Swapping residues in a nanobody against a Hexamitidae translation initiation inhibitor

The target is a translation initiation inhibitor from Hexamitidae: MPTPTFLVCPDVVKFENVGQIAVVNGMVYLGGSVGIDKSGTLHKTLEEQTRQTFDNIRKCLEYANSGLDCIVSLNIFLSTSLSDSEEARFNELYREVFCTPATRPCRCCVRAQLQEGLLVEVVNVVAAQK

The starting nanobody, numbered sequentially along its chain: QVQLQESGGGLVQAGGSLRLSCTYSGQNVIPVVVGWFRQAPGKERETVATINYLTRSTQYADAVKGRFTISRDNAKDTVYLEMNSLKPEDTAVYYCASPKLGGGSLDYSNWGQGTQVTVSS

Predicted structure:
Amino acid sequence: MPTPTFLVCPDVVKFENVGQIAVVNGMVYLGGSVGIDKSGTLHKTLEEQTRQTFDNIRKCLEYANSGLDCIVSLNIFLSTSLSDSEEARFNELYREVFCTPATRPCRCCVRAQLQEGLLVEVVNVVAAQK
Amino acid sequence: QVQLQESGGGLVQAGGSLRLSCTYSGQNVIPVVVGWFRQAPGKERETVATINYLTRSTQYADAVKGRFTISRDNAKDTVYLEMNSLKPEDTAVYYCASPKLGGGSLDYSNWGQGTQVTVSS
Repeated sequence: MPTPTFLVCPDVVKFENVGQIAVVNGMVYLGGSVGIDKSGTLHKTLEEQTRQTFDNIRKCLEYANSGLDCIVSLNIFLSTSLSDSEEARFNELYREVFCTPATRPCRCCVRAQLQEGLLVEVVNVVAAQK
Repeated sequence: QVQLQESGGGLVQAGGSLRLSCTYSGQNVIPVVVGWFRQAPGKERETVATINYLTRSTQYADAVKGRFTISRDNAKDTVYLEMNSLKPEDTAVYYCASPKLGGGSLDYSNWGQGTQVTVSS
């Protein structure tokens, strides 16, 4: 029975209670990703948090021999505080990250009350290893 | 990059109060963790209090519990250290700092200049 290998990317924030990267059977599983950079700062705007969140995901996936183009599925939590226009802006940024419509990951997106200051959290990222 | 600047230090008599301010600036950001530290002459720098923006948790050194309060005002981009019932042993240079969080370790590498607090008997 295969046992997962857990990794920690030195260039991405790591939270005490959260496994950051797990690899098993050629698949990569990420812990929740948020817009906090490795220097310990949170950007105040949705746009900057979104870009930082996907940069963190990219770095974790690359550290595990994967990439954004290898993502099978993910879930998105958007803060209940966002307006409809802010959600629309998030989706524009999302389409920039996943710019090929035919290969966009399986996705579920919901509103949630996140920890204070967080506007977006991407969870349950699953990707194939290259 | 977040830059930190302390203010509010000075001379105060024992039993008095001071409020220190740590203002952070740079690129419209919030440091997730901020700590207050102090260093008396001939002693090693020690942690006084920490605050985590996301969890709202605070931690205090035993020597200051019940006398000092750390708080944050995000509208002013400032972390405060309210110091009450000051004692001569609280005399030190006080620093605010924020840690890097990459890889999960707390690495306090981003420091302010420091502000002198002197408590006379």

Every structure here, and every verdict on whether binding rises, falls or holds, is computed rather than measured.

1. Binder P31 in CDR1 grazes target G40 and T41, while L101 in CDR3 rests against target V13 and G40 and forms backbone hydrogen bonds with K14 and K38. Would one expect P31A/L101F to bind less well than the starting design? Yes, much weaker binding is predicted. The variant has no reliable modelled pose, so contacts cannot explain the loss. The starting design remains the parent sequence, the best so far, on which the next round builds.

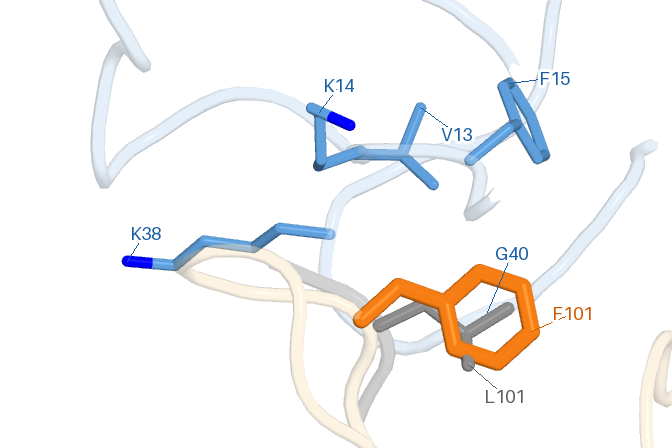
L101F beside target V13, K14, K38 and G40, with the old side chain gray, the new one orange and target residues blue. The close-ups each come from a single predicted structure, whose polar contacts are dashed; the text follows the consensus of the predictions, so the two can differ.

2. Binder T55 in CDR2 has no lasting target contact, and G102 in CDR3 bonds backbone to backbone with target K38. Does T55R/G102L push predicted affinity up or down? Up, and both swaps enter the parent sequence. R55 brushes target N17, and L102 lies against K38 in place of the hydrogen bond. Other contacts disappear, including the bond from binder G103 to target V12, so the structure offers no clear reason for the gain.

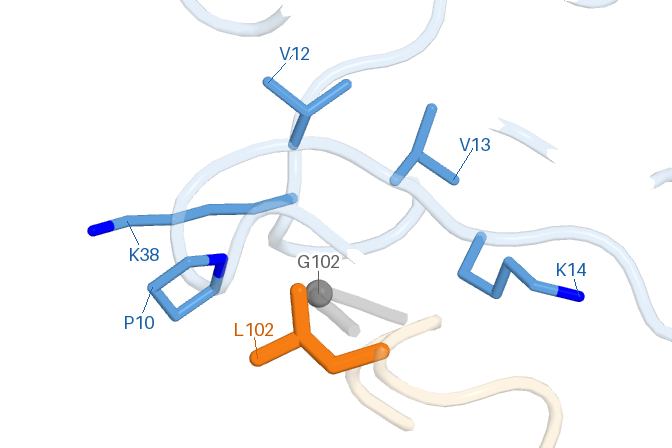
G102L with target P10, V12, V13, K14 and K38.

3. In CDR3, P99 skims target S39 and G40, while L101 sits against target V13 and G40. Which way does modelled binding move with P99W/L101D? Downward, so the parent sequence stays. W99 still only skims the surface. D101 loses leucine's packing and backbone bonds, making only faint contact with target K14 and F15. A short, charged side chain probably suits the nonpolar V13 poorly, though the tryptophan may share the blame.

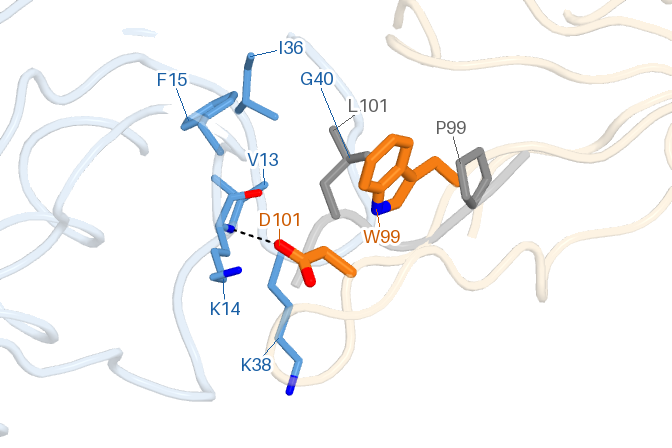
P99W/L101D with target V13, K14, F15, I36, K38 and G40.

4. Binder N28 in CDR1 touches target K44 and bonds to its backbone, and binder L102 leans on target K38. Is weaker binding predicted for N28D/L102G? No, comparable binding is expected, and neither swap is kept. D28 adds a salt bridge to K44 but sits near the like charge of target E48, which may offset the benefit. G102 regains its backbone bond to K38, and binder G103 bonds to target P10 and V12.

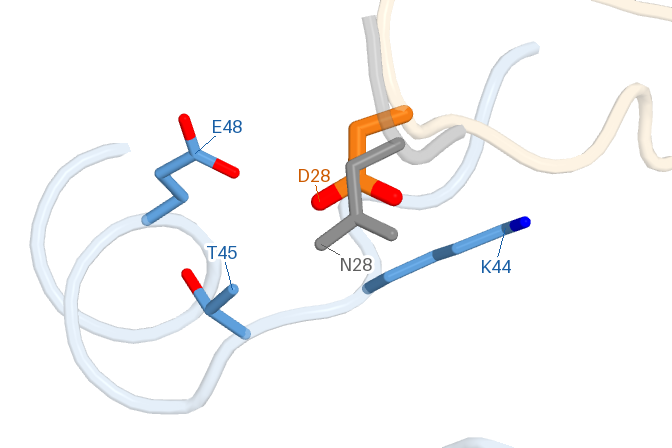
N28D with target K44, T45 and E48.

5. Binder L54 in CDR2 meets target L118, and binder L102 still meets target K38. Would you say L54F/L102N raises or lowers computed affinity? It lowers predicted affinity sharply, and the parent sequence stands. F54 reaches target I36 and Q115 as well as L118, but N102 hardly touches target K14, and binder L101 loses its backbone bonds to K14 and K38. Loosening CDR3 plausibly costs more than the larger ring brings.

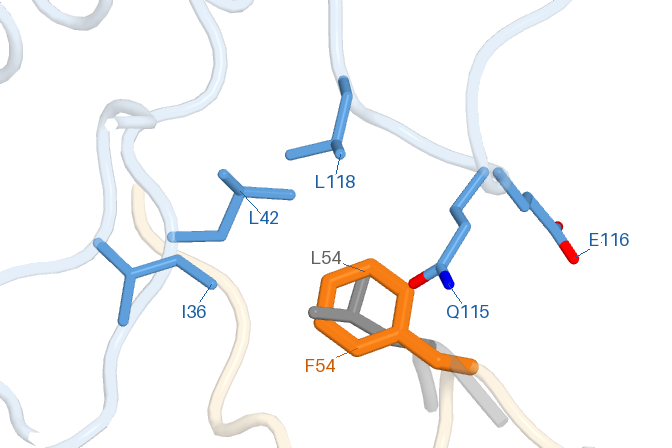
L54F with target I36, L42, Q115, E116 and L118.

6. Binder Y53 in CDR2 lies against target E116 and G117, and binder L102 against target K38. In which direction does Y53S/L102G take computed binding? Upward, giving a new parent sequence. S53 only grazes E116, while G102 recovers the backbone bond to K38. Binder L54 now contacts target F15 and I36, and binder R55 forms a salt bridge with target E16. The loops may be settling into a better fit, but neither swap is tested alone.

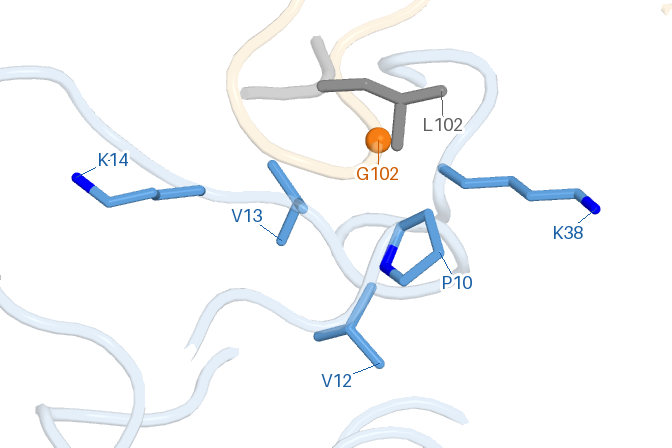
L102G with target P10, V12, V13, K14 and K38.

7. In CDR3, P99 makes only glancing contact with target S39 and G40, and S105 has no steady partner. Is P99I/S105G predicted to bind less well than the parent sequence? Yes, far weaker binding is expected, and the pair is dropped. No dependable pose emerges to explain why. One possibility is that removing a rigid proline while adding a flexible glycine leaves the loop too loose to hold its shape.

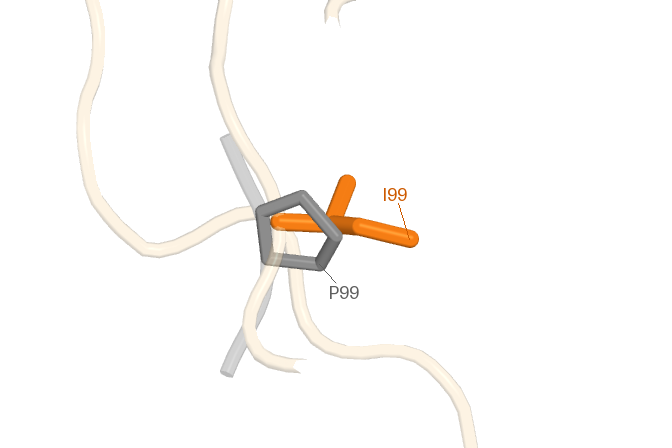
P99I, with no target residue near enough to be drawn.

8. Binder P31 lightly touches target G40 and T41, as binder S53 does target E116. Does P31I/S53W send modelled affinity up or down? Up, the prediction says, and both swaps are carried forward. I31 remains peripheral, but W53 spreads across target L42, Q115, G117 and L118, with hydrogen bonds to Q115 and the E116 backbone. Binder I30 also gains packing against L42. The broad, largely nonpolar indole ring is a likely contributor, although this round does not separate it from I31.

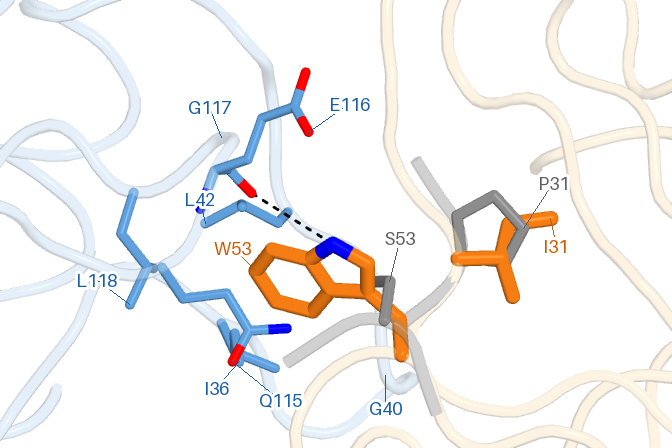
P31I/S53W with target G40, L42, Q115, E116, G117 and L118.

9. Binder N28 touches target K44 and bonds to its backbone, while V32 in CDR1 nestles against target I36 and G40 and bonds to the G40 backbone. Where does predicted binding go with N28D/V32L? Steeply downward, leaving the parent sequence unchanged. D28 trades its backbone bond for a salt bridge with K44, and L32 loses I36. Since N28D appears tolerated in round 4, suspicion falls on the longer leucine shifting CDR1, though the two backgrounds differ.

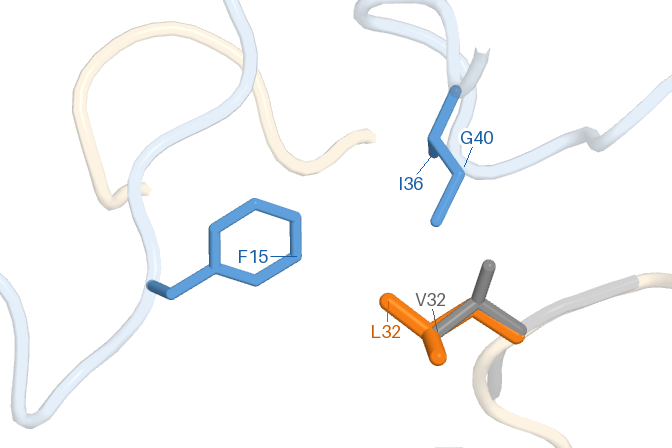
V32L with target F15, I36 and G40.

10. Binder W53 covers target L42 and the stretch from Q115 to L118, and G103 in CDR3 bonds to the backbone of target P10 and V12. Would one expect W53L/G103L to weaken binding? Yes, a large loss is predicted, and neither swap is adopted. The variant cannot be placed on the target with confidence. Leucine lacks tryptophan's breadth and ring hydrogen-bond donor, and it may crowd the close backbone approach at 103, so either swap could be responsible.

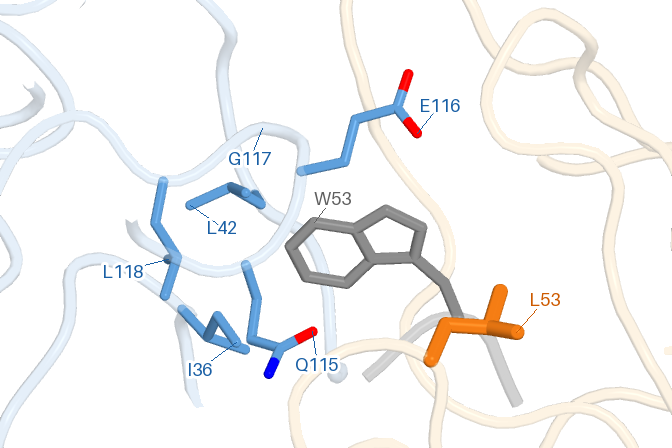
W53L with target I36, L42, Q115, E116, G117 and L118.

11. Binder L101 presses on target V13 and G40, and both it and binder G102 bond to the backbone of target K38. What is your guess for L101F/G102A, higher predicted affinity or lower? Much lower, as computed, so the parent sequence holds. F101 keeps leucine's contacts, but A102 has no stable contact, and binder G103 loses its bond to target P10. The loop may be distorted by the ring, the added methyl group or both. Glycine is not indispensable at 102, however, given the leucine accepted in round 2.

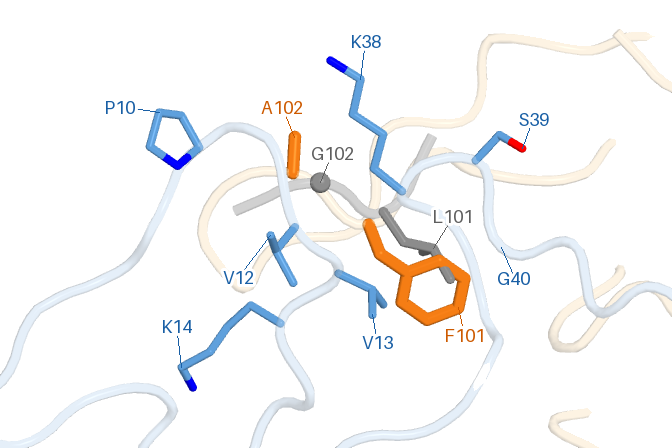
L101F/G102A with target P10, V12, V13, K38 and G40.

12. Binder V29 in CDR1 rests on target T41 and H43, and binder L101 on target V13 and G40. Which way does V29I/L101R move modelled binding? Far downward, and the swaps are discarded. I29 keeps valine's partners. R101 still touches V13 and adds a hydrogen bond to the target V12 backbone, but it leaves G40, and binder G102 and G103 lose their bonds to target K38 and V12, respectively. The long, charged arginine probably displaces its neighbours.

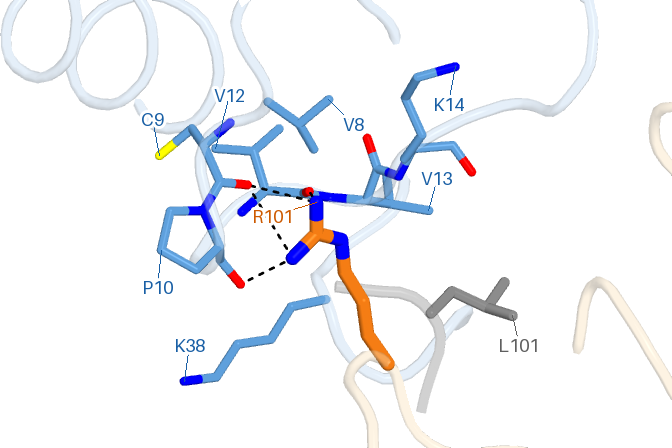
L101R with target V8, C9, P10, V12, V13, K14 and K38.

13. In CDR2, L54 contacts target F15 and R56 contacts target Q115. Is poorer binding to be expected from L54H/R56N? No, about the same binding is predicted, and the parent sequence is retained. H54 takes up contact with Q115, N56 has no steady partner, and the salt bridge from binder R55 to target E16 disappears. Binder W53 gains target I36 while losing L42 and G117. This edge of the interface seems able to rearrange at little cost.

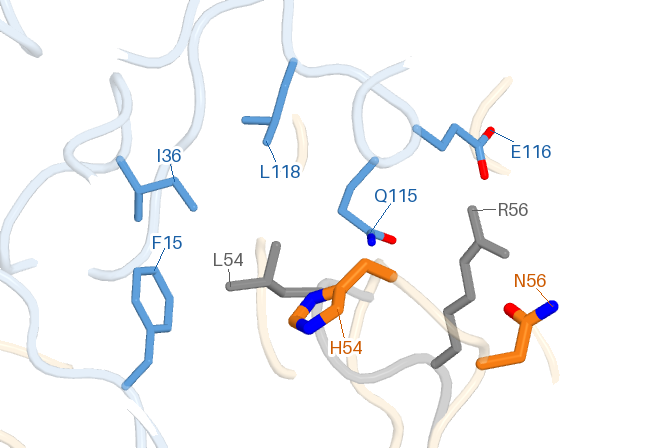
L54H/R56N with target F15, I36, Q115, E116 and L118.

14. Binder R55 forms a salt bridge with target E16, while D107 in CDR3 has no regular contact. Does R55N/D107E push computed affinity up or down? Up, according to the prediction, and both swaps join the parent sequence. Neither new residue holds a steady contact, the salt bridge is gone, and framework N74 loses a hydrogen bond to target K44. The contacts do not account for this improvement.

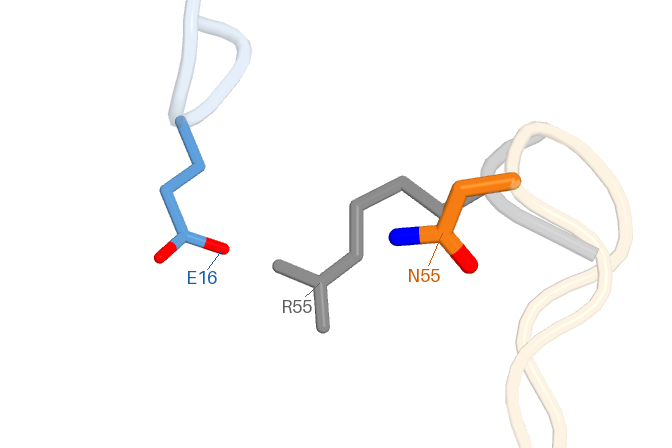
R55N with target E16.

15. Binder K100 in CDR3 brushes target K38 and S39, while binder L101 fits against target V13 and G40 and bonds to the K14 and K38 backbone. In which direction does predicted binding move with K100A/L101K? Strongly downward, so neither swap is kept. There is no trustworthy pose to inspect. A charge at 101 may again be unwelcome beside V13, although the loss of K100 could also matter.

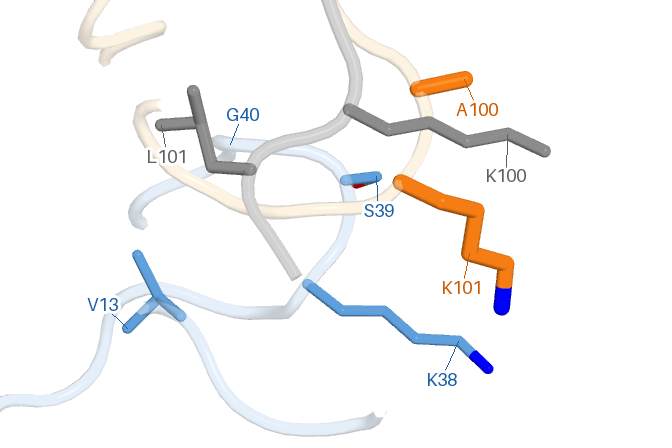
K100A/L101K laid onto the earlier design's pose, with target V13, K38, S39 and G40.

The best design overall comes from round 14 and carries P31I/Y53W/T55N/D107E relative to the start. Its interface is modelled with confidence, and it is predicted to bind far better than the starting nanobody.

Its sequence is: QVQLQESGGGLVQAGGSLRLSCTYSGQNVIIVVVGWFRQAPGKERETVATINWLNRSTQYADAVKGRFTISRDNAKDTVYLEMNSLKPEDTAVYYCASPKLGGGSLEYSNWGQGTQVTVSS

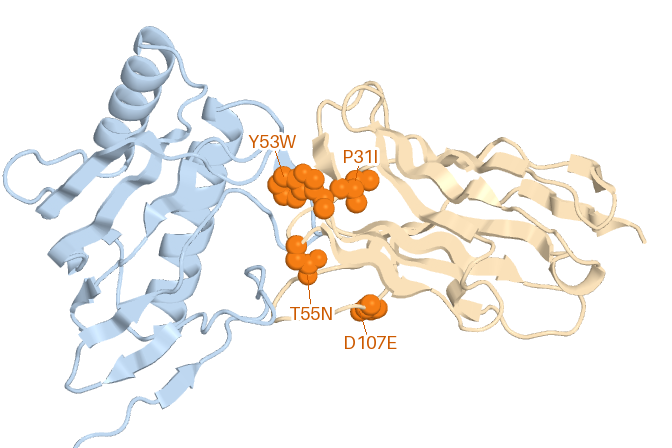
The whole final complex, with the target pale blue, the binder pale orange and side chains that differ from the start as orange spheres.

What, then, does this target want from a binder? The predictions favor backbone hydrogen bonds supported by nonpolar side chains of fitting size. In CDR1, N28, I30 and V32 pair with the backbone of target K44, L42 and G40, and the compact V32 also reaches target I36. Binder V2 and V29 cover target T41, and framework D77 forms a salt bridge with target K44.

In CDR3, they favor leucine at 101 against target V13 and G40, followed by glycines that let the backbone approach target K38, P10 and V12. In CDR2, the best design uses a broad tryptophan at 53 against target L42, E116 and L118, while binder positions 54 to 56 appear to accept polar replacements.

The predictions argue against charged or aromatic residues at binder position 101, and for caution in replacing P99, enlarging V32 or G103, or trading W53 for leucine, although each of these is tested only alongside another swap. Salt bridges alone are a poor guide: variants that gain one at binder position 28 bring no predicted benefit, and the best design gives one up at 55.